Mutating a minibinder against an Acetobacteraceae heme-binding protein

The starting design is a 63-residue minibinder with two helices joined by a loop, set against a heme-binding protein from Acetobacteraceae. All structures and outcomes here come from computation, and none from measurement.

Target: MQLATALDYIDRALQIARERGVKVAVAVVDAGGHLVAFKKDDGTQLGSIELALSKARTSALFLRPTEDMEKALHAGKTMIAALPNVLPAGGGAPIMVNGAVIGALGLSGGEGETDARLAEVTIKAFGIS

Starting design: NNELSEGEKDEERERLEKELRRLQEKFIAIMDEILSSDDDDEEEYKEAMRMIEKIQAVLAELQ

Here is the predicted structure of the unmutated complex.
Amino acid sequence: MQLATALDYIDRALQIARERGVKVAVAVVDAGGHLVAFKKDDGTQLGSIELALSKARTSALFLRPTEDMEKALHAGKTMIAALPNVLPAGGGAPIMVNGAVIGALGLSGGEGETDARLAEVTIKAFGIS
Amino acid sequence: NNELSEGEKDEERERLEKELRRLQEKFIAIMDEILSSDDDDEEEYKEAMRMIEKIQAVLAELQ
């Protein structure tokens, strides 16, 4: 994950969120789950900072949208709640380049379903992943 | 060989990147099966966690 790539994803996420009237914190981590870049819009809830980071790390670790973990938990997969270092809440999404997950985006500021939608639309705006 | 040439370094990096994609695809498939299954089997989660360790080892070699 390059810094310039991470910033491009973050800036697009902020743009998309603003268009929908939502203030968000956005983090991008590398494939190992280490922070590369972070931005938050002015007026974003302070609790969203740590949530955005945790969603990005969870998505990088499990190579999938964090909403998948949330839905599985709600469907009775209670072992998900026992996994270490997992935040099963929508708003995390993997970043794929050339068929590999090179990192992940985490986004928080709305409710979980809204955060999941914003993350999904942001990833899709960079093409087919 | 104590040192790789520029061409040998590029080939080794490409090999590791191909291995990373293979491991990630396999892990994604394992998790797809776990999340779609009616069972909540601890042994399946342990297998998935072992795959994470393999992926992290390849990522460490790519640094």
């Amino acid at each position: 994950m390059q810094l310039a790539t991470a910033l491009d994803y973050i800036d697009r996420a902020l743009q998309i969120a603003r268009e929908r009237g939502v203030k968000v914190a956005v983090a991008v981590v590398d494939a190992g789950g280490h922070l590369v870049a972070f931005k938050k819009d002015d007026g974003t809830q302070l609790g969203s900072i740590e949530l955005a980071l945790s969603k990005a790390r969870t998505s990088a670790l499990f190579l999938r949208p964090t909403e998948d973990m949330e839905k599985a938990l709600h469907a009775g997969k209670t072992m998900i709640a026992a996994l270490p270092n997992v935040l099963p809440a929508g708003g995390g999404a993997p970043i794929m380049v050339n068929g590999a997950v090179i990192g992940a985006l985490g986004l928080s500021g709305g409710e979980g379903e809204t955060d999941a939608r914003l993350a999904e639309v942001t990833i899709k705006a960079f093409g087919i992943s | 060989n104590n040192e790789l040439s520029e061409g040998e370094k590029d080939e080794e990096r490409e090999r590791l990147e191909k291995e990373l994609r293979r491991l990630q695809e396999k892990f994604i498939a394992i998790m797809d099966e776990i999340l779609s299954s009616d069972d909540d089997d601890e042994e399946e989660y342990k297998e998935a966690m072992r795959m994470i360790e393999k992926i992290q080892a390849v990522l460490a070699e790519l640094q």

In the first helix, binder F27, I28 and M31 cover target F62 and L63, while R21 and Q24 reach the stretch from target G99 to V101. Binder D32 forms a salt bridge with target R64, and L35 rests against that arginine and target M69. The binder's loop hydrogen bonds to target K77, T78 and M79. From the second helix, Y45 meets target M79 and L83, M49 and I52 close in on target F62, and L59 touches target A31. Each mutant is built from and compared with the template, meaning the best design so far.

Mutant 1 combines M31->E, D32->Q and L35->D, and is predicted to bind far more weakly than the template. It cannot be placed on the target with confidence, so only the old contacts offer clues. Binder M31 and L35 supply nonpolar surface to target F62, R64 and M69, and carboxylates are costly to bury in such places. The salt bridge from D32 also loses its negative partner. The share of each mutation is unknown.

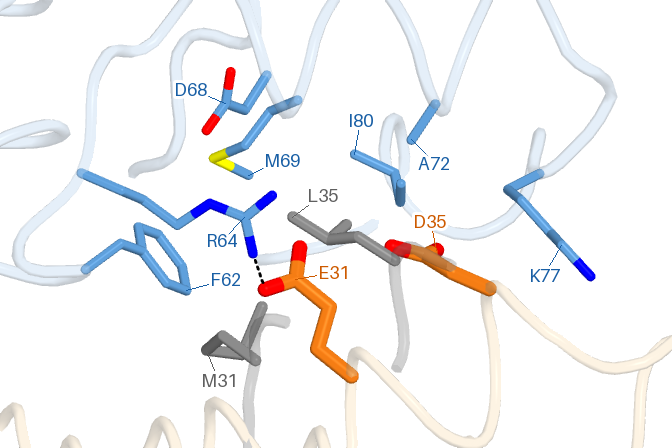
Binder L35->D and M31->E near target F62, R64 and M69, with old side chains in gray, new ones in orange and target residues in blue. Each close-up shows one of several predicted models, with close polar atoms joined by dashes; the text counts only contacts that most of the models share.

Mutant 2 has the single mutation D40->E, which yields a binder predicted to grip the target more firmly than the template does. Like the aspartate, E40 lies against target K77 and M79 and hydrogen bonds to the backbone of T78 and M79. Its extra methylene may let it hold these bonds while the helices settle differently: binder M31 and M49 gain target L83, and Y45 gains target I80, although R21 lets go of target G99 and Q24 of target V101. This mutant becomes the template.

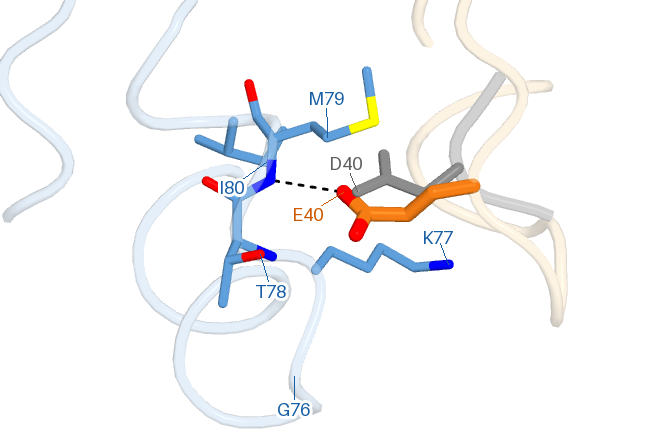
Binder D40->E beside the target segment from G76 to I80.

When E40->N and L59->N are introduced in mutant 3, the modelled complex is weaker. Binder N40 still touches target M79 but loses K77 and the backbone hydrogen bonds, which suggests that a neutral amide is a poor substitute for the carboxylate. Binder N59 stays on target A31 and adds a hydrogen bond to its backbone. The contacts therefore point to position 40 as the likelier cause, and the template stays.

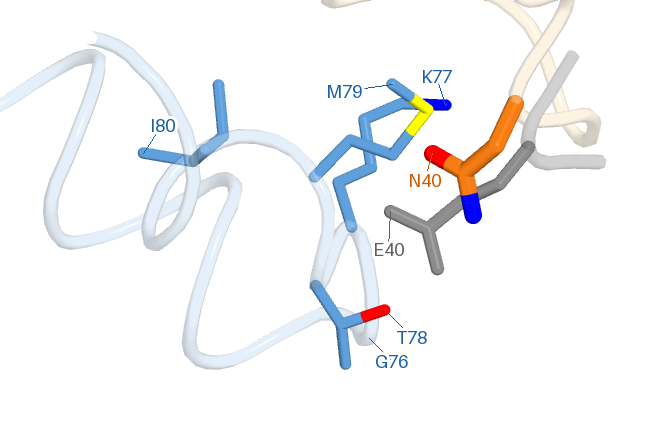
Binder E40->N with target K77, T78 and M79.

Mutant 4 carries F27->E, M31->N and M49->I, and its predicted affinity trails the template's by a wide margin. No reliable binding position emerges. In the template, binder F27 and M31 lie on target F62, and M31 and M49 on target L83. Putting a charge and an amide into this hydrophobic cluster probably removes much of the benefit of burying it, though the isoleucine may contribute too.

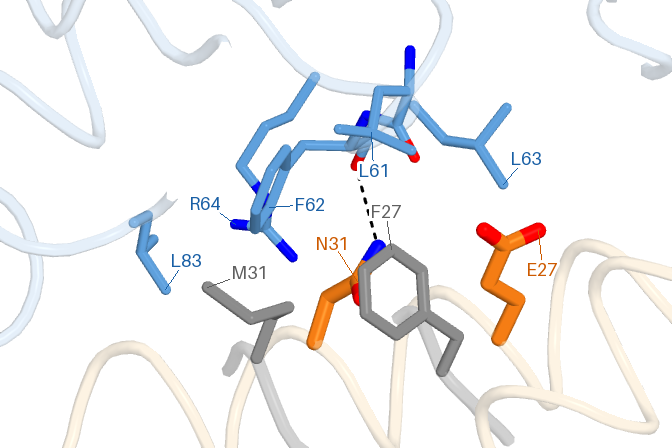
Binder M31->N and F27->E around target F62, L63 and L83.

Mutant 5, with S37->G and M51->I, is expected to bind more weakly than the template. The backbone of binder residue 37 still hydrogen bonds to target K77, and residue 51 has no lasting contact in either form. Elsewhere binder Q24 recovers target V101, while M31, Y45 and I52 lose target L83, I80 and P84, respectively. The mutated residues' own contacts do not explain the result, although glycine may leave the loop too flexible.

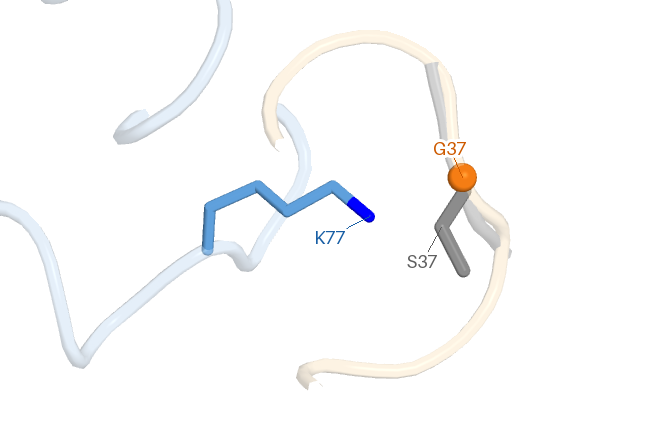
Binder S37->G next to target K77.

In mutant 6, S37->A and L59->V yield a binder predicted to hold the target more firmly. Binder A37 keeps the backbone bond to target K77, which needs no serine hydroxyl, and V59 keeps the contact with target A31. Further away, R21 engages target G99 and A100 and Q24 bonds to the backbone of target V101, while M31 loses target L83. Alanine restrains a backbone more than glycine, and valine may be ample for a partner as small as A31, but neither mutation can be credited separately. Both pass into the new template.

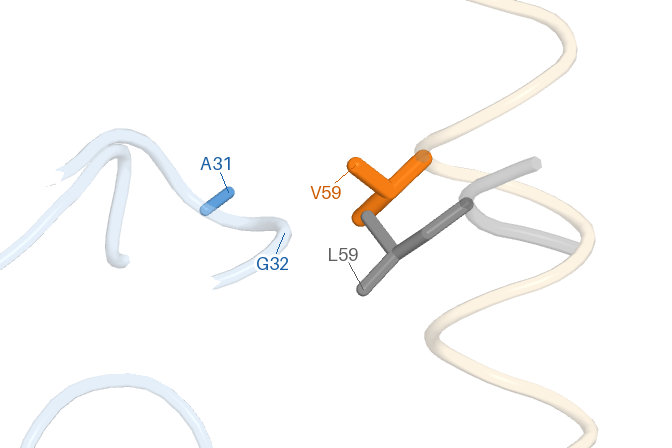
Binder L59->V facing target A31 and G32.

With L35->D and E42->N in mutant 7, the computed complex is far weaker. Binder L35 leans on target R64 and E42 on target M79, whereas neither replacement keeps a stable contact. The binder shifts, and M31 leaves target F62 and Y45 leaves target L83. An aspartate near an arginine might seem attractive, but no salt bridge appears. Leucine probably serves by covering the nonpolar stem of R64.

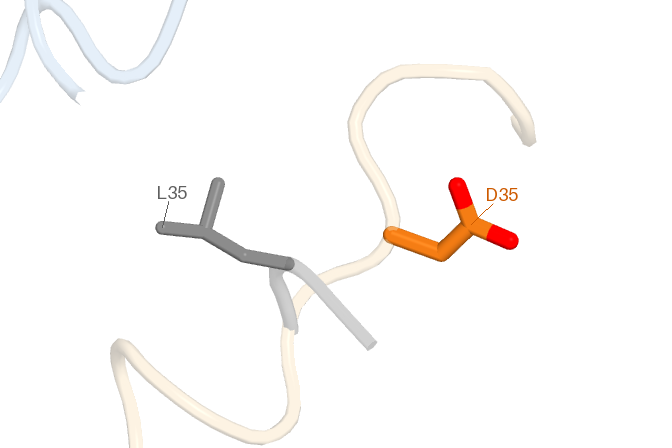
Binder L35->D, with the template overlaid on the mutant's pose and no target residues drawn.

Mutant 8 brings together D32->W, Y45->M and M49->W, and the affinity predicted for it falls far below the template's. Its placement on the target is uncertain. The mutations remove the salt bridge to target R64, take the aromatic ring off target M79 and L83, and put a rigid indole where flexible methionine meets target F62. Crowding is a plausible cause, so added hydrophobic bulk need not help on a hydrophobic patch.

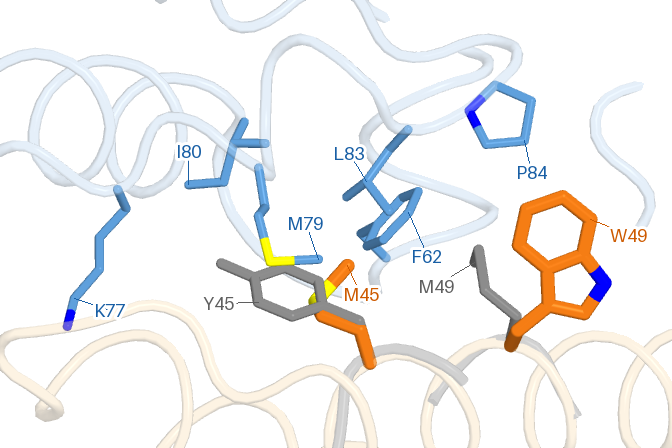
Binder Y45->M and M49->W near target F62, M79 and L83, with the mutant overlaid on the template's pose.

Mutant 9 carries I52->K, E53->D and I55->V, and is predicted to bind more strongly than the template. Binder I52 touches target F62, whereas K52 spans both L61 and F62. Lysine can lay its methylenes along a nonpolar surface while keeping its charge in water, which may suit this site. Residue 53 makes no persistent contact before or after, and V55 gives up a faint brush with target L63. Binder M31 also loses target F62, and E40 loses one hydrogen bond to target T78 while still holding the backbone. Lysine is the most visible candidate for the gain, but it is not tested alone. All three mutations join the template.

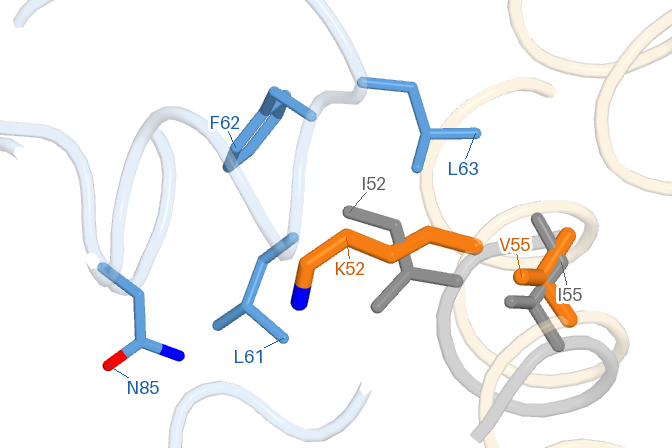
Binder I52->K and I55->V beside target L61, F62 and L63.

In mutant 10, M31->W and K52->W give a binder whose modelled grip is much looser than the template's. Binder W31 extends from target M69 to F62 and L83 as well, and W52 trades target F62 for A60 and L63 while keeping L61. Meanwhile binder M49 loses target F62, L83 and P84. The large rings appear to gain their contacts by displacing a neighbor that already fits well.

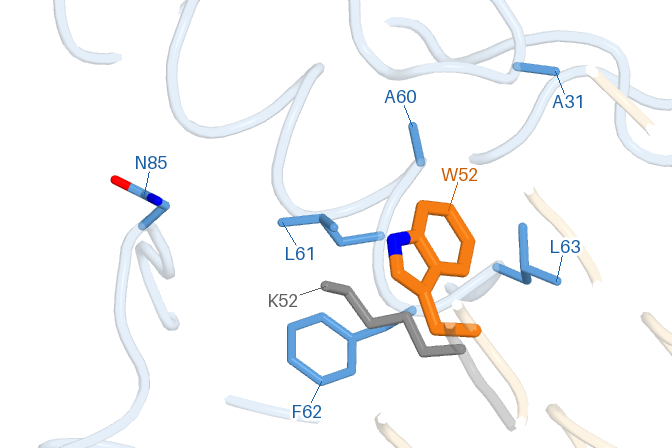
Binder K52->W among target A60, L61, F62 and L63.

When D32->N alone is introduced in mutant 11, the predicted strength of the complex is about the same. The salt bridge with target R64 becomes a hydrogen bond to the same residue. A negative charge thus seems dispensable here if a similarly sized polar group can meet the arginine, and lost charge alone is unlikely to explain mutants 1 and 8. The template keeps D32.

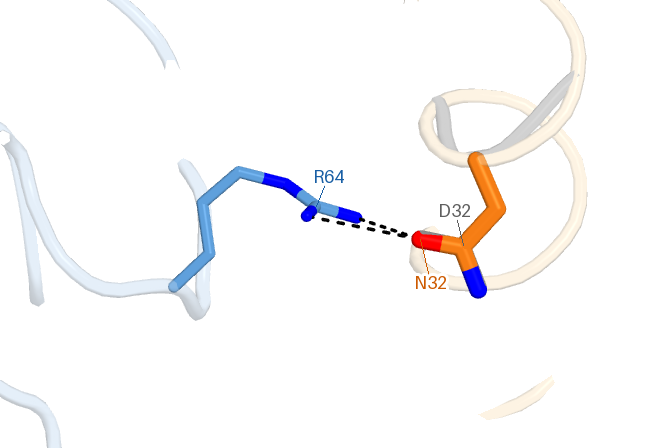
Binder D32->N opposite target R64.

Mutant 12 combines R21->S, E40->L and V59->E, and its computed affinity is far lower than the template's. Binder S21 hydrogen bonds to the backbone of target G99 in place of the arginine's packing against G99 and A100, and E59 stays on target A31. Binder L40 touches target M79 and L83, but its side chain cannot accept hydrogen bonds from the backbone of T78 and M79. Binder E42 and Y45 lose target M79 too, suggesting that the glutamate positions this whole end of the binder.

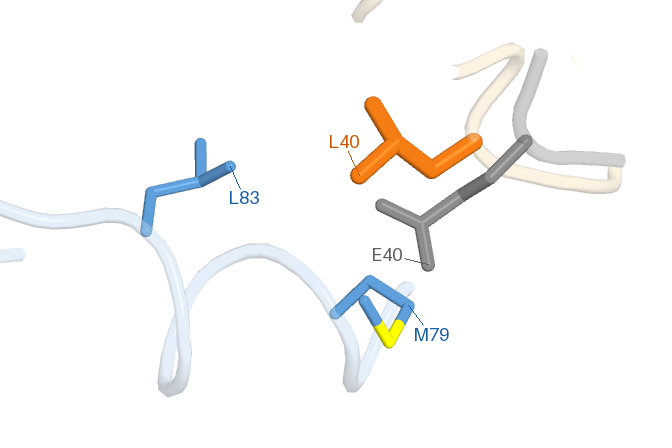
Binder E40->L near target M79 and L83, with the template overlaid on the mutant's pose.

Mutant 13, with L35->A and M49->I, is expected to show weaker binding than the template. Binder A35 no longer reaches target R64 and only grazes A72 and K77. Binder I49 retains target L83 but loses F62 and P84. Both side chains have less reach than those they replace, and new contacts from binder M31 to target F62 and R64 apparently do not make up for it.

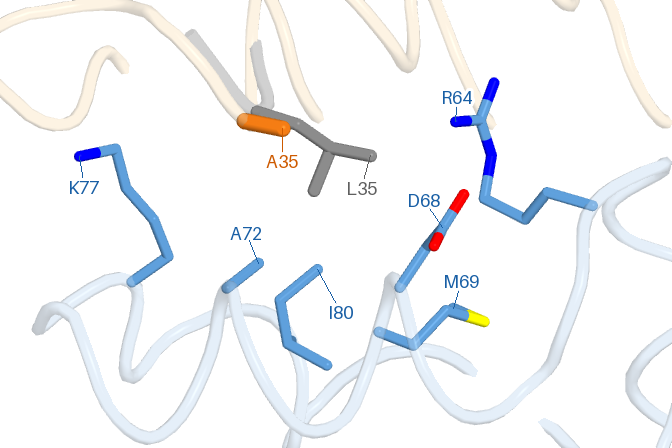
Binder L35->A with target R64, A72 and K77.

In mutant 14, Q24->E, I28->L and I34->M yield a binder predicted to grip less firmly. Binder E24 keeps target L63 but loses V101, including the backbone hydrogen bond. Glutamine can donate a hydrogen bond and glutamate normally cannot, which may be the reason. Binder L28 also keeps target L63 but loses the backbone bond to target R64, while M34 preserves the one to target K77. Either loss could matter.

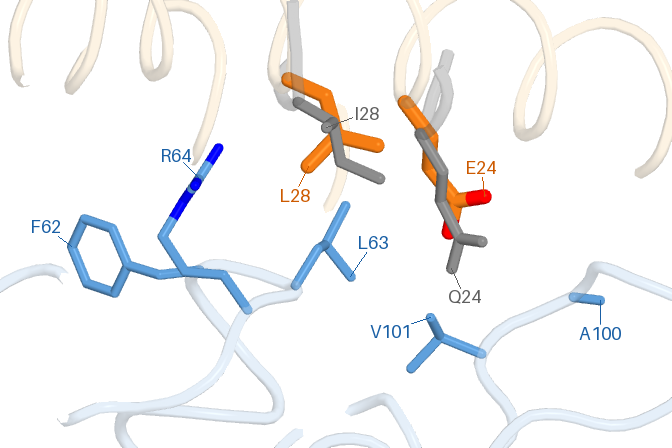
Binder Q24->E and I28->L near target L63, R64 and V101.

Once S36->A, E40->R and V59->L are introduced in mutant 15, the modelled complex is much weaker. Binder A36 just skims target K77, and L59 touches target A31 as valine does. Binder R40 keeps only target M79, without the backbone hydrogen bonds, and M49 comes away from target F62 and L83. Arginine is a donor where an acceptor seems needed, and it brings positive charge near target K77. As with asparagine and leucine, loss of the carboxylate accompanies a poorer prediction.

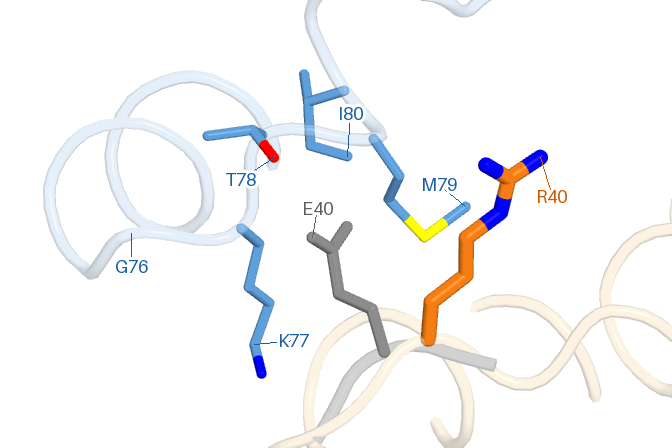
Binder E40->R beside target K77, T78 and M79.

Mutant 16 pairs L35->R with D39->E, and its predicted affinity trails that of the template. Binder R35 leaves target R64, lies against D68 and A72, and forms both a salt bridge and a backbone hydrogen bond with D68. Residue 39 only brushes target K77 in either form. The new polar bonds look appealing, but they may be worth less than leucine's cover of R64, and they put two positive side chains close together.

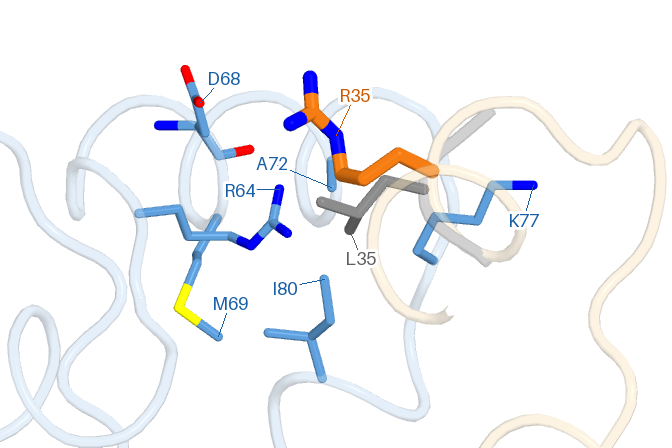
Binder L35->R among target R64, D68 and A72.

The best design overall is mutant 9, which carries S37->A, D40->E, I52->K, E53->D, I55->V and L59->V. It is predicted to bind far better than the starting design, with a confidently modelled interface. In it, binder Q56 also hydrogen bonds to the backbone of target A31, and Q63 to target D30.

Final design: NNELSEGEKDEERERLEKELRRLQEKFIAIMDEILSADDEDEEEYKEAMRMKDKVQAVVAELQ

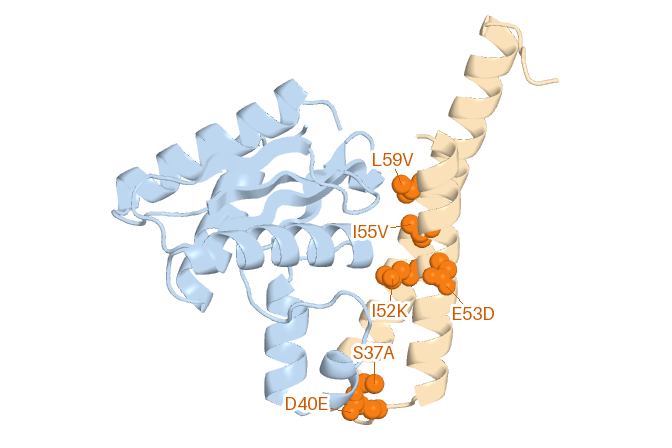
The whole final complex, with the target in pale blue, the binder in pale orange and side chains that differ from the start as orange spheres.

For this target, the predictions favor a carboxylate at binder position 40, glutamate over aspartate, to meet the backbone of target T78 and M79. They also favor closely fitted nonpolar side chains over the target surface formed by F62, L63, M69, M79 and L83, supplied by binder F27, I28, M31, Y45 and M49. Target R64 is best served by leucine at binder position 35 and a small polar partner at 32, either aspartate or asparagine. Toward the edges, the preferred design has Q24 bonding to target V101, alanine at 37, lysine at 52 along target L61 and F62, and valine at 59 against target A31.

The predictions disfavor polar residues at binder positions 27 and 31, tryptophan at 31, 32, 49 or 52, charged or small residues at 35, glycine at 37, and asparagine, leucine or arginine at 40. Only D40->E and D32->N are tested alone, so the other preferences are inferred from mutations made together.